Side-chain chemistry at the interface of a nanobody with a RelE/ParE family toxin

A surface that mixes exposed hydrocarbon with charge poses a chemical problem: a binder must cover the nonpolar groups without stripping water from charged neighbours and leaving them unpaired. The site considered here, on a bacterial RelE/ParE family toxin of a type II toxin-antitoxin system, is of this kind. Isoleucines and a methionine lie along a helix among acidic and basic residues, with loops alongside.

The target sequence is: MIRSYRDRQARRIAERRRVRKFPEDIQIRAQIKLMILNNAKSLEDLRKPPGNRLEALTGDRTGQHSIRINDQWRICFVWSGEDAYDVEIVDYH

The starting binder, a nanobody (VHH), is: EVQLVESGGGVVQPGGSLRLSCAASGFTSSILGMYWYRQAAGIERELIASILSDGSIWYVDSVKGRFTISRDNSENTMYLQMNSLRAEDTGLYYCAAVVPDPSSPDGLEKYWGQGTLVTVSS

The two are predicted to dock like this:
């Protein structure tokens, strides 16, 4: 379950509010991925669908995981227990 | 074969009501979200309502309070109840669905219906 957001854009998308920065199709995909994250009970649940590309992050983001929105955008978060913290949408070229 | 089929369009007087249906068939995965779009002549297709698999619902401001989206999970059918119809509601109404798709780069795929025509004539 999502317990906190690091950025305002991720929170607005999760609240079904428009974020003008993103094209409509990207916002739709992000909403679906945030719903999947909110309903997950474990990291294993996030491996489905496989296109999530669940990844443990390294370097400056050690302790975080990500799931993919598309080729450019990912959702990053800290997983603890059954919950996700510090959820943010990050540009990954 | 995956299909989305809209029905329920027609001609109605201003202030009238219509109920649109979108029947989904051939999907082997759970549908994660379903959407209603409309397209008036000479205008880009507009998202007007959505319902996600967790039951969350959204409307564009121009239809909020007049239109109601719902979904019957047992039949994989989405509905749009349209009340207090206005001339500006005239257009072609499309449904869309987003499903898991392991062959897609982000694991999601969007399918479109063919559309059903709604005409609100004074």
């Amino acid at each position: 379950m999502i317990r906190s957001y690091r950025d305002r854009q991720a929170r607005r998308i999760a609240e079904r509010r428009r974020v003008r920065k993103f094209p409509e199709d990207i916002q739709i995909r992000a909403q679906i991925k945030l719903m999947i994250l909110n309903n997950a009970k474990s990291l294993e649940d996030l491996r489905k669908p496989p296109g999530n590309r669940l990844e443990a992050l390294t370097g400056d983001r050690t302790g975080q995981h990500s799931i993919r929105i598309n080729d450019q955008w990912r959702i990053c978060f800290v997983w603890s227990g059954e919950d996700a913290y510090d959820v943010e949408i990050v540009d990954y070229h | 074969e995956v299909q989305l089929v809209e029905s329920g369009g027609g001609v109605v007087q201003p202030g009238g009501s219509l109920r649109l249906s979108c029947a989904a068939s051939g999907f082997t995965s759970s549908i994660l979200g379903m959407y209603w779009y409309r397209q008036a002549a000479g205008i880009e297709r507009e998202l007007i309502a959505s319902i996600l698999s967790d039951g969350s619902i959204w409307y564009v401001d121009s239809v909020k309070g007049r239109f109601t989206i719902s979904r019957d999970n047992s039949e994989n059918t989405m509905y749009l109840q349209m009340n207090s119809l206005r001339a500006e509601d005239t257009g072609l109404y499309y449904c869309a669905a987003v499903v898991p798709d392991p062959s897609s780069p982000d694991g999601l795929e969007k399918y479109w219906g063919q559309g059903t025509l709604v005409t609100v004539s004074s």

Residues are numbered sequentially along each chain, not by an antibody scheme. All structures and binding outcomes are computational estimates, and none has been measured. Of the binder's three complementarity-determining regions, CDR1 initially rests on the target helix, CDR2 meets target Arg16 and Met35, and CDR3 spans the helix and adjoining loops. Each trial makes one substitution in the running best, which at first is the starting design.

Trial 1. The substitution is Pro100 to Asp in the binder's CDR3, where the proline only grazes target Pro49. On a first computed assessment, it seems to help binding, and Asp100 is carried forward. The aspartate settles against Pro49, although binder Asp106 now lies near the like charge of target Asp71. Removing the proline ring may free the backbone to fit the target loop more closely.

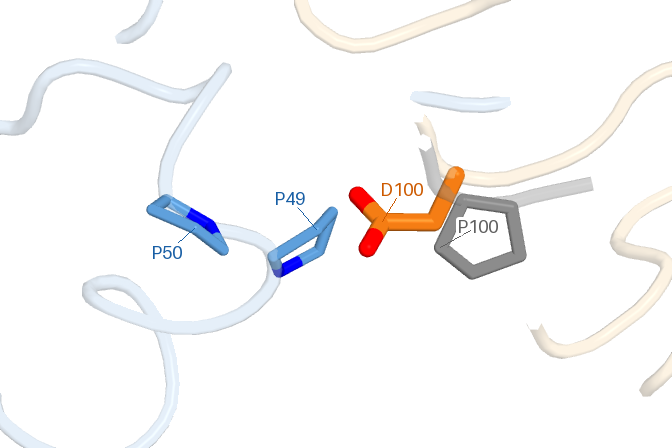
Pro100 to Asp beside target Pro49 and Pro50, with the old side chain in gray, the new one in orange and target residues in blue. Only one of the repeated predictions is pictured each time, with dashes for its possible hydrogen bonds; a bond that most other predictions lack is treated as absent in the text.

Trial 2. Pro105 to Asp replaces a CDR3 residue in marginal contact with target Arg53, Arg68 and Asp71. With the running best as the baseline, predicted affinity stays about level, and Pro105 is kept. The aspartate forms a salt bridge with Arg53, but such a pair may repay little more than the cost of displacing water from both charges.

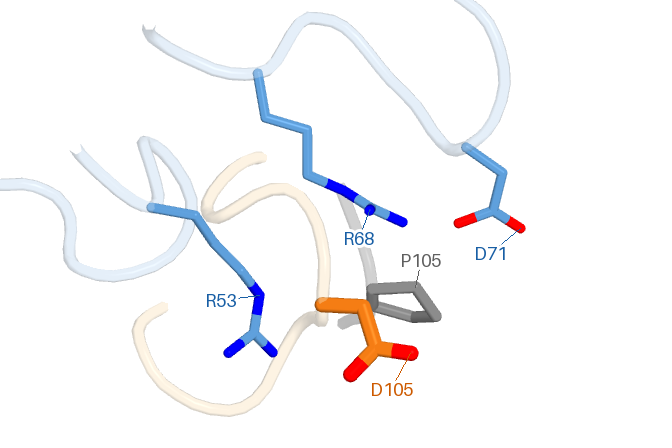
Pro105 to Asp, with target Arg53, Arg68 and Asp71.

Trial 3. Gly33 to Ala adds a methyl group in CDR1, where glycine has no persistent contact with the target. According to the prediction, the variant binds about as well as the running best, which stands. The methyl meets target Ile32, while elsewhere hydrogen bonds form to target Asn39 and Arg29 and one to Arg16 disappears. These changes may roughly cancel.

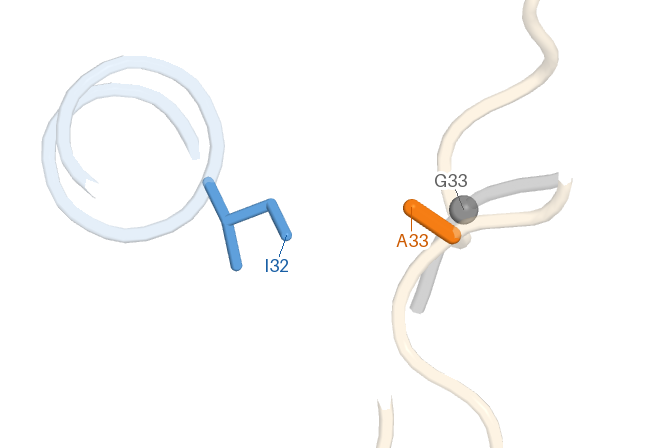
Gly33 to Ala, with target Ile32.

Trial 4. Leu108 to Met alters a CDR3 side chain that lies against target Arg29, Ile32 and Lys33. Modelling suggests that the binder gains affinity, and Met108 is adopted. Methionine keeps those partners, reaches target Ile69 and adds a backbone hydrogen bond to Arg29. Binder Asp100 and Pro102 gain hydrogen bonds to target Gly51 and Arg53, respectively, although some contacts with target Arg16 are lost, as is the salt bridge from binder Asp106 to Arg29. A flexible, unbranched chain plausibly lets the whole loop seat better.

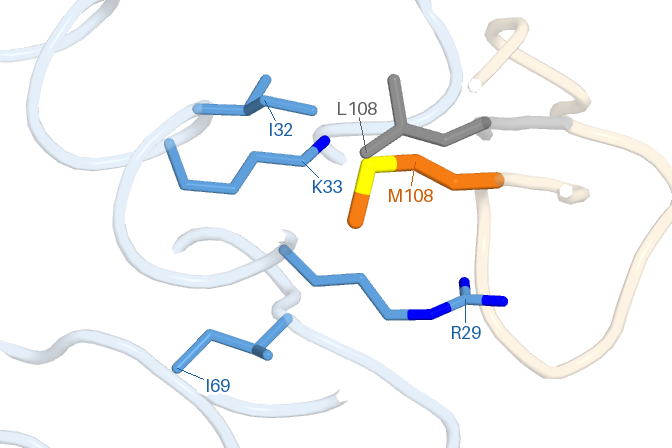
Leu108 to Met among target Arg29, Ile32, Lys33 and Ile69.

Trial 5. Asp100 to Val removes the CDR3 carboxylate that adjoins target Pro49 and hydrogen-bonds to the backbone of Gly51. In the calculation this appears to hurt binding, so Asp100 stays. Valine merely brushes Pro49, and binder Pro102 and Ser104 lose their backbone hydrogen bonds to target Arg53. The aspartate probably anchors this stretch through a bond that a hydrocarbon side chain cannot make.

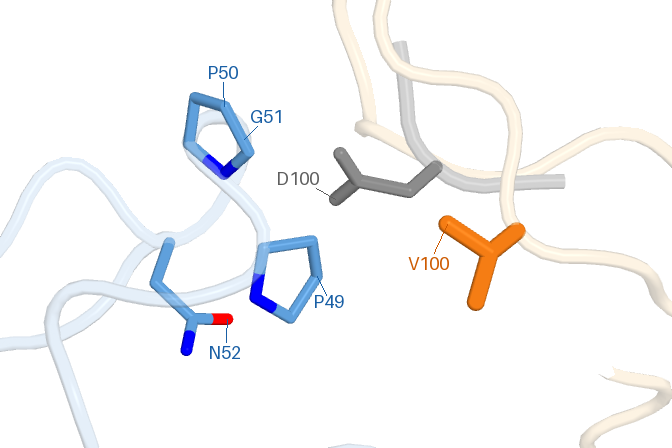
Asp100 to Val beside target Pro49, Pro50, Gly51 and Asn52.

Trial 6. Pro105 to Glu replaces the CDR3 proline that now rests against target Asp71. The substitution keeps computed affinity near baseline and is not carried forward. Glutamate places its negative charge close to that of Asp71, with little apparent penalty. Since neither acid matters much here, side chains at this position may remain largely solvated.

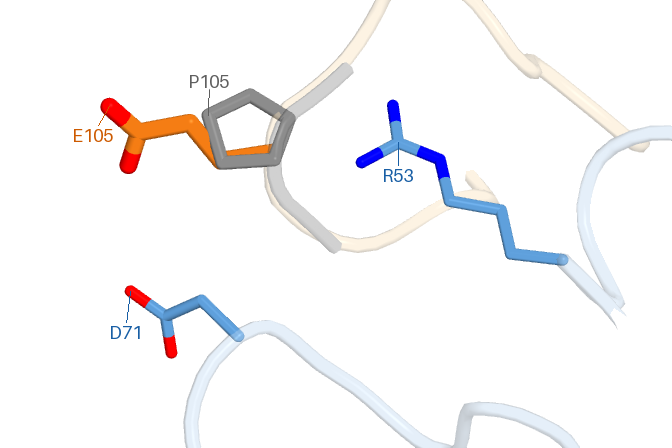
Pro105 to Glu, with target Arg53 and Asp71.

Trial 7. Ser56 to Asn enlarges a CDR2 residue that makes only glancing contact with target Met35. The variant is predicted to bind worse than the running best, and serine is retained. Asparagine gains a hydrogen bond to target Arg16, so the contacts do not explain the decline.

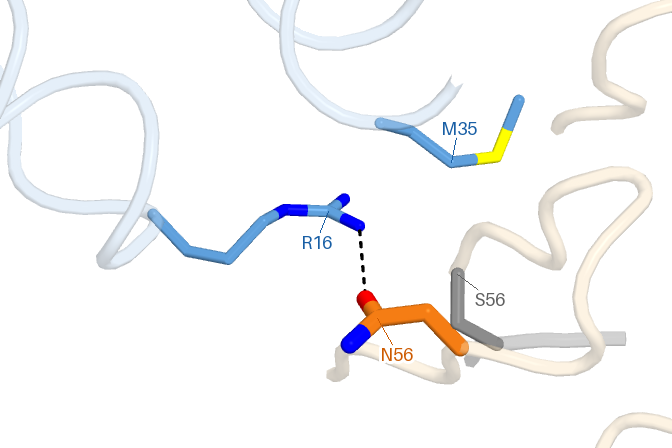
Ser56 to Asn, with target Arg16 and Met35.

Trial 8. Lys110 to Arg exchanges one cation for another in CDR3, where lysine forms a salt bridge with target Asp25. In the model the binder gains affinity, and Arg110 joins the running best. Arginine pairs with both Glu24 and Asp25 of the target and lies against Asp25 and Ile28. Its broad guanidinium group, with several hydrogen-bond donors, probably suits this acidic end of the helix better than a compact ammonium group.

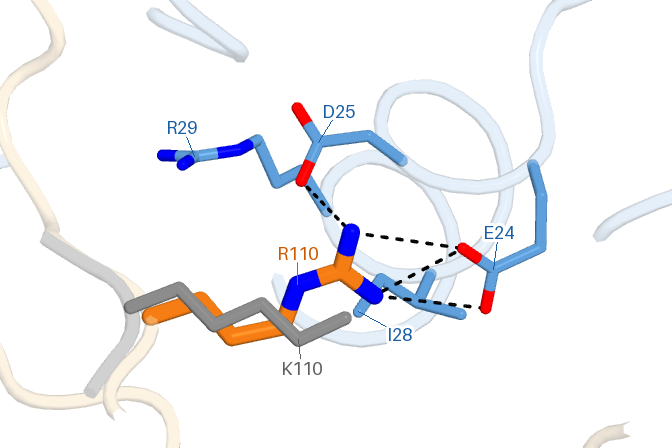
Lys110 to Arg near target Glu24, Asp25, Ile28 and Arg29.

Trial 9. Met108 to Ile introduces a branch next to the CDR3 backbone, where methionine contacts target Arg29, Lys33 and Ile69. The computed estimate is that this hurts binding severely, and Met108 remains. Isoleucine touches target Arg29, Ile32 and Lys33 but not Ile69, and the hydrogen bonds from binder Asp100, Pro102 and Ser104 to target Gly51 and Arg53 vanish. Bulk so near the backbone may displace the rest of the loop.

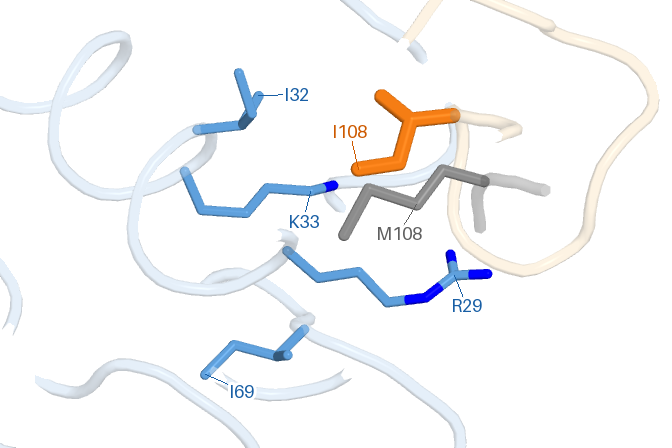
Met108 to Ile among target Arg29, Ile32, Lys33 and Ile69.

Trial 10. Ser104 to Ala deletes the hydroxyl of a CDR3 residue whose backbone hydrogen-bonds to target Arg53. Relative to the running best, this lowers predicted affinity, so serine is kept. Alanine has no lasting target contact, and binder Met108 and Arg110 slip away from target Ile69 and Ile28, respectively. Because the lost bond belongs to the backbone, the hydroxyl presumably acts indirectly, by supporting the loop's shape.

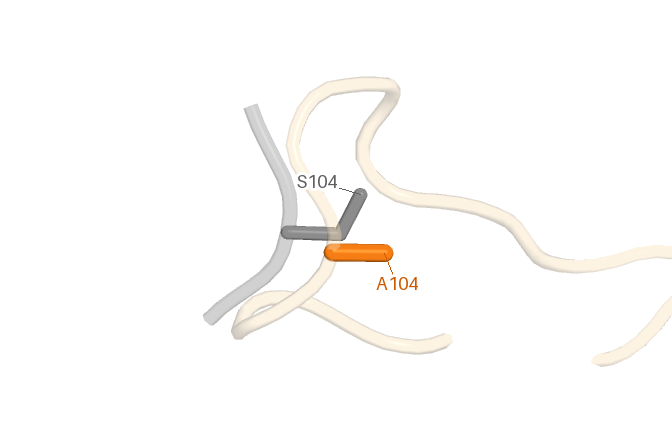
Ser104 to Ala, with no target residue near enough to be drawn.

Trial 11. Met108 to Leu restores the original CDR3 residue in place of the methionine touching target Arg29, Lys33 and Ile69. According to the prediction, this variant binds worse than the running best, and it is set aside. Leucine trades Ile69 for target Ile32, binder Ser104 loses its bond to target Arg53, and binder Arg110 sits less snugly on the helix. Branching again seems to disturb the loop, though less when it is farther from the backbone.

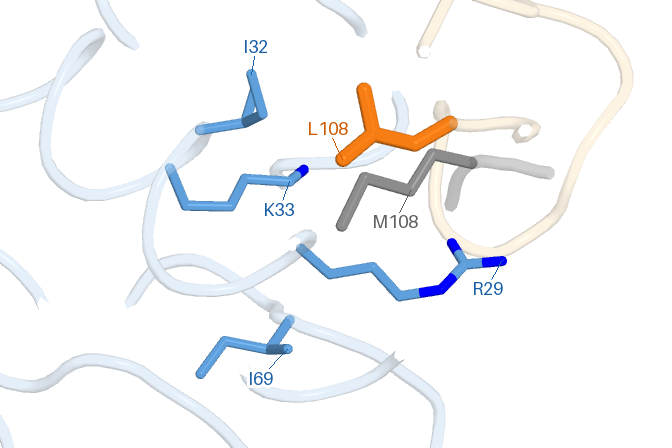
Met108 to Leu among target Arg29, Ile32, Lys33 and Ile69.

Trial 12. Tyr35 to Ile removes a CDR1 aromatic ring that leans on target Ile28. Modelling suggests a large loss of affinity, and Tyr35 is retained. Isoleucine still touches Ile28, as binder Leu47 now does, but binder Asp106, Met108 and Arg110 lose contacts with target Asp71, Ile69 and Ile28, respectively. The ring may therefore support the placement of CDR3 in a way that a smaller aliphatic group cannot.

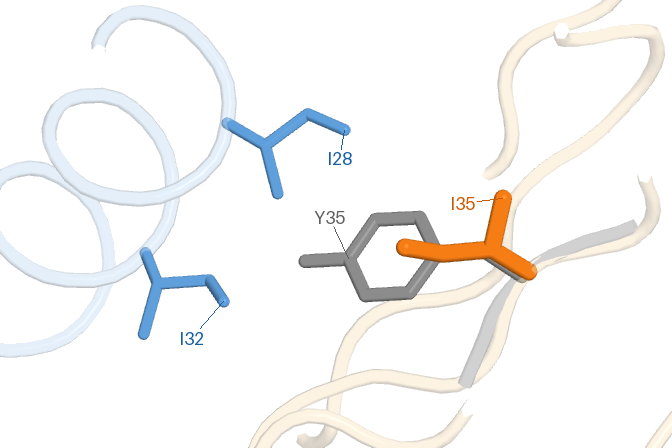
Tyr35 to Ile, with target Ile28 and Ile32.

Trial 13. Val98 to Tyr puts an aromatic ring at the base of CDR3, where valine contacts target Ile32. By calculation this seems to help binding, and Tyr98 is carried forward. Tyrosine extends over target Ile28, Arg29 and Ile32 and hydrogen-bonds to Asp25. Binder Arg110 gives up target Glu24 and Ile28, and binder Met108 moves from target Ile69 to Ile32. Covering hydrocarbon while offering a hydroxyl to a neighbouring carboxylate apparently outweighs the losses.

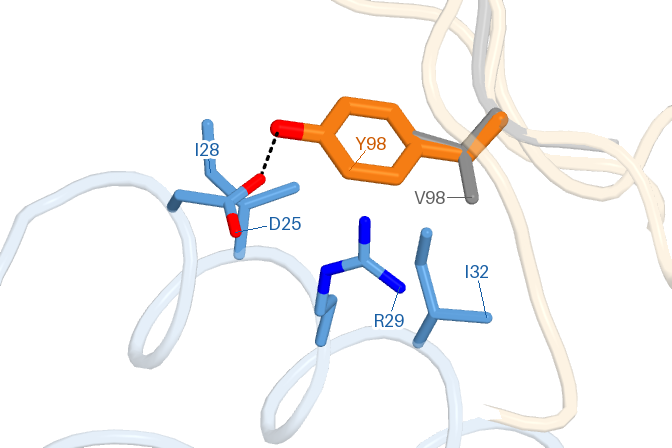
Val98 to Tyr beside target Asp25, Ile28, Arg29 and Ile32.

Trial 14. Leu32 to Tyr enlarges a CDR1 residue in contact with target Ile32 and Pro49. Against the running best, expected affinity falls, so leucine stays. Tyrosine keeps both partners and adds target Ile36. The contacts give no clear reason for the fall, although the larger, more polar group may fit less comfortably.

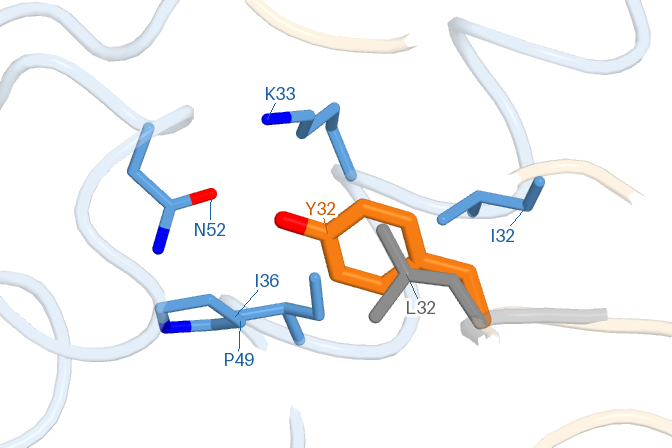
Binder Leu32 to Tyr among target Ile32, Lys33, Ile36, Pro49 and Asn52.

Trial 15. Met108 to Leu is now made in the presence of binder Tyr98, with methionine lying against target Arg29 and Ile32. The variant is predicted to bind less well than the running best, and methionine is kept. Leucine preserves these contacts and the backbone hydrogen bond to Arg29, and adds target Lys33. Since neither residue reaches target Ile69 here, that contact cannot be methionine's whole advantage, and flexibility remains a plausible explanation.

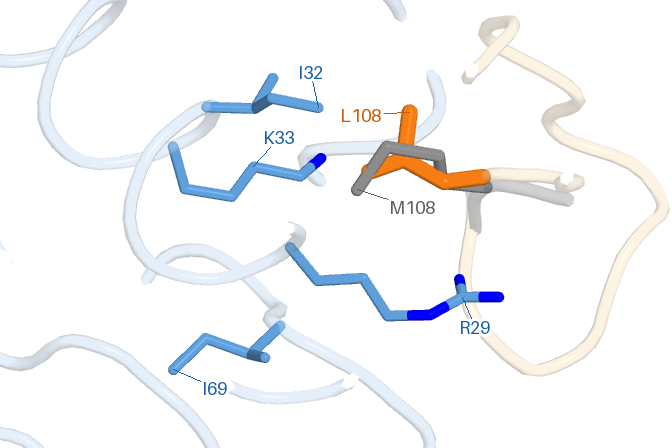
Met108 to Leu, with target Arg29, Ile32, Lys33 and Ile69.

Trial 16. Asp54 to Leu replaces a CDR2 residue that touches target Met35 and hydrogen-bonds to Asn39. In the model the binder loses affinity, and Asp54 remains. Leucine contacts both residues but cannot make the hydrogen bond. Farther away, binder Tyr37 parts from target Glu24, while CDR3 gains backbone bonds to target Arg68. Losing a polar anchor may let the whole binder shift.

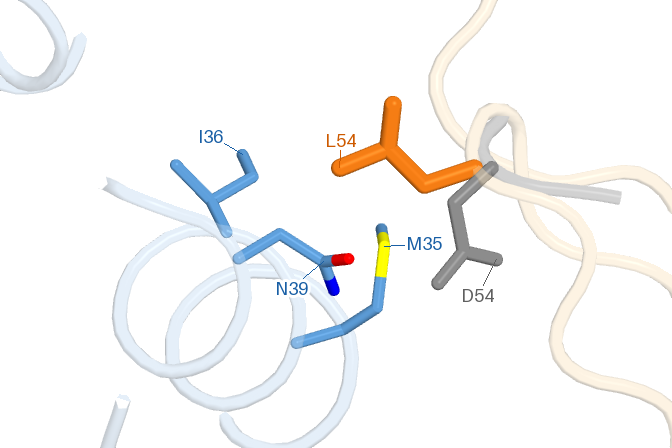
Asp54 to Leu beside target Met35, Ile36 and Asn39.

The best design overall combines Val98 to Tyr, Pro100 to Asp, Leu108 to Met and Lys110 to Arg, all in CDR3. It is predicted to bind far better than the starting design, and its interface is modelled with confidence.

Its sequence is: EVQLVESGGGVVQPGGSLRLSCAASGFTSSILGMYWYRQAAGIERELIASILSDGSIWYVDSVKGRFTISRDNSENTMYLQMNSLRAEDTGLYYCAAYVDDPSSPDGMERYWGQGTLVTVSS

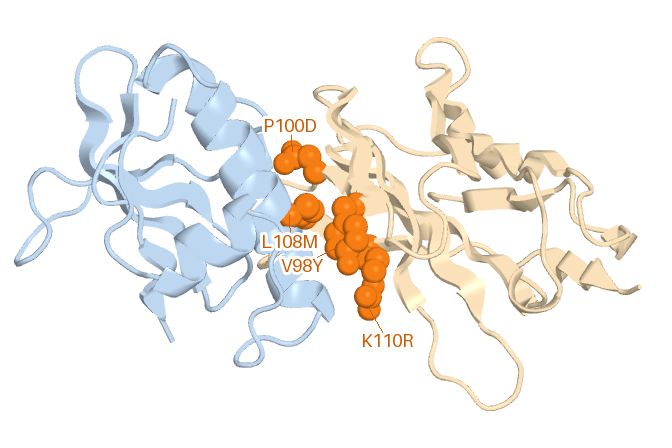
The final complex, with the target in pale blue, the binder in pale orange and the side chains that differ from the start as orange spheres.

The predictions favour a binder that covers the target helix around Ile28, Arg29 and Ile32 with tyrosines at binder positions 35 and 98, leucine at 32 and unbranched methionine at 108. Polar partners border this patch: binder Arg110 and Tyr98 engage target Asp25, framework Tyr37 meets target Glu24, and binder Asp54 meets target Asn39. On the target loops, Gly51 takes a hydrogen bond with binder Asp100 and Arg53 with the CDR3 backbone, while Arg16 is held by binder Ser50, Ser56 and Trp58. Binder positions 37, 50 and 58 are untested, so their roles rest on modelled contacts alone.

The substitutions most disfavoured are isoleucine at binder position 35 or 108. Leucine at 108, nonpolar replacements at 54, 100 and 104, tyrosine at 32 and asparagine at 56 also lower predicted affinity, whereas alanine at 33 and either acid at 105 make little difference. An added contact is by itself a poor guide, since the salt bridge from binder Asp106 to target Arg29 returns in several of the poorer variants. The predictions instead favour side chains that fit the helix while leaving CDR3 hydrogen-bonded to the adjoining target loops.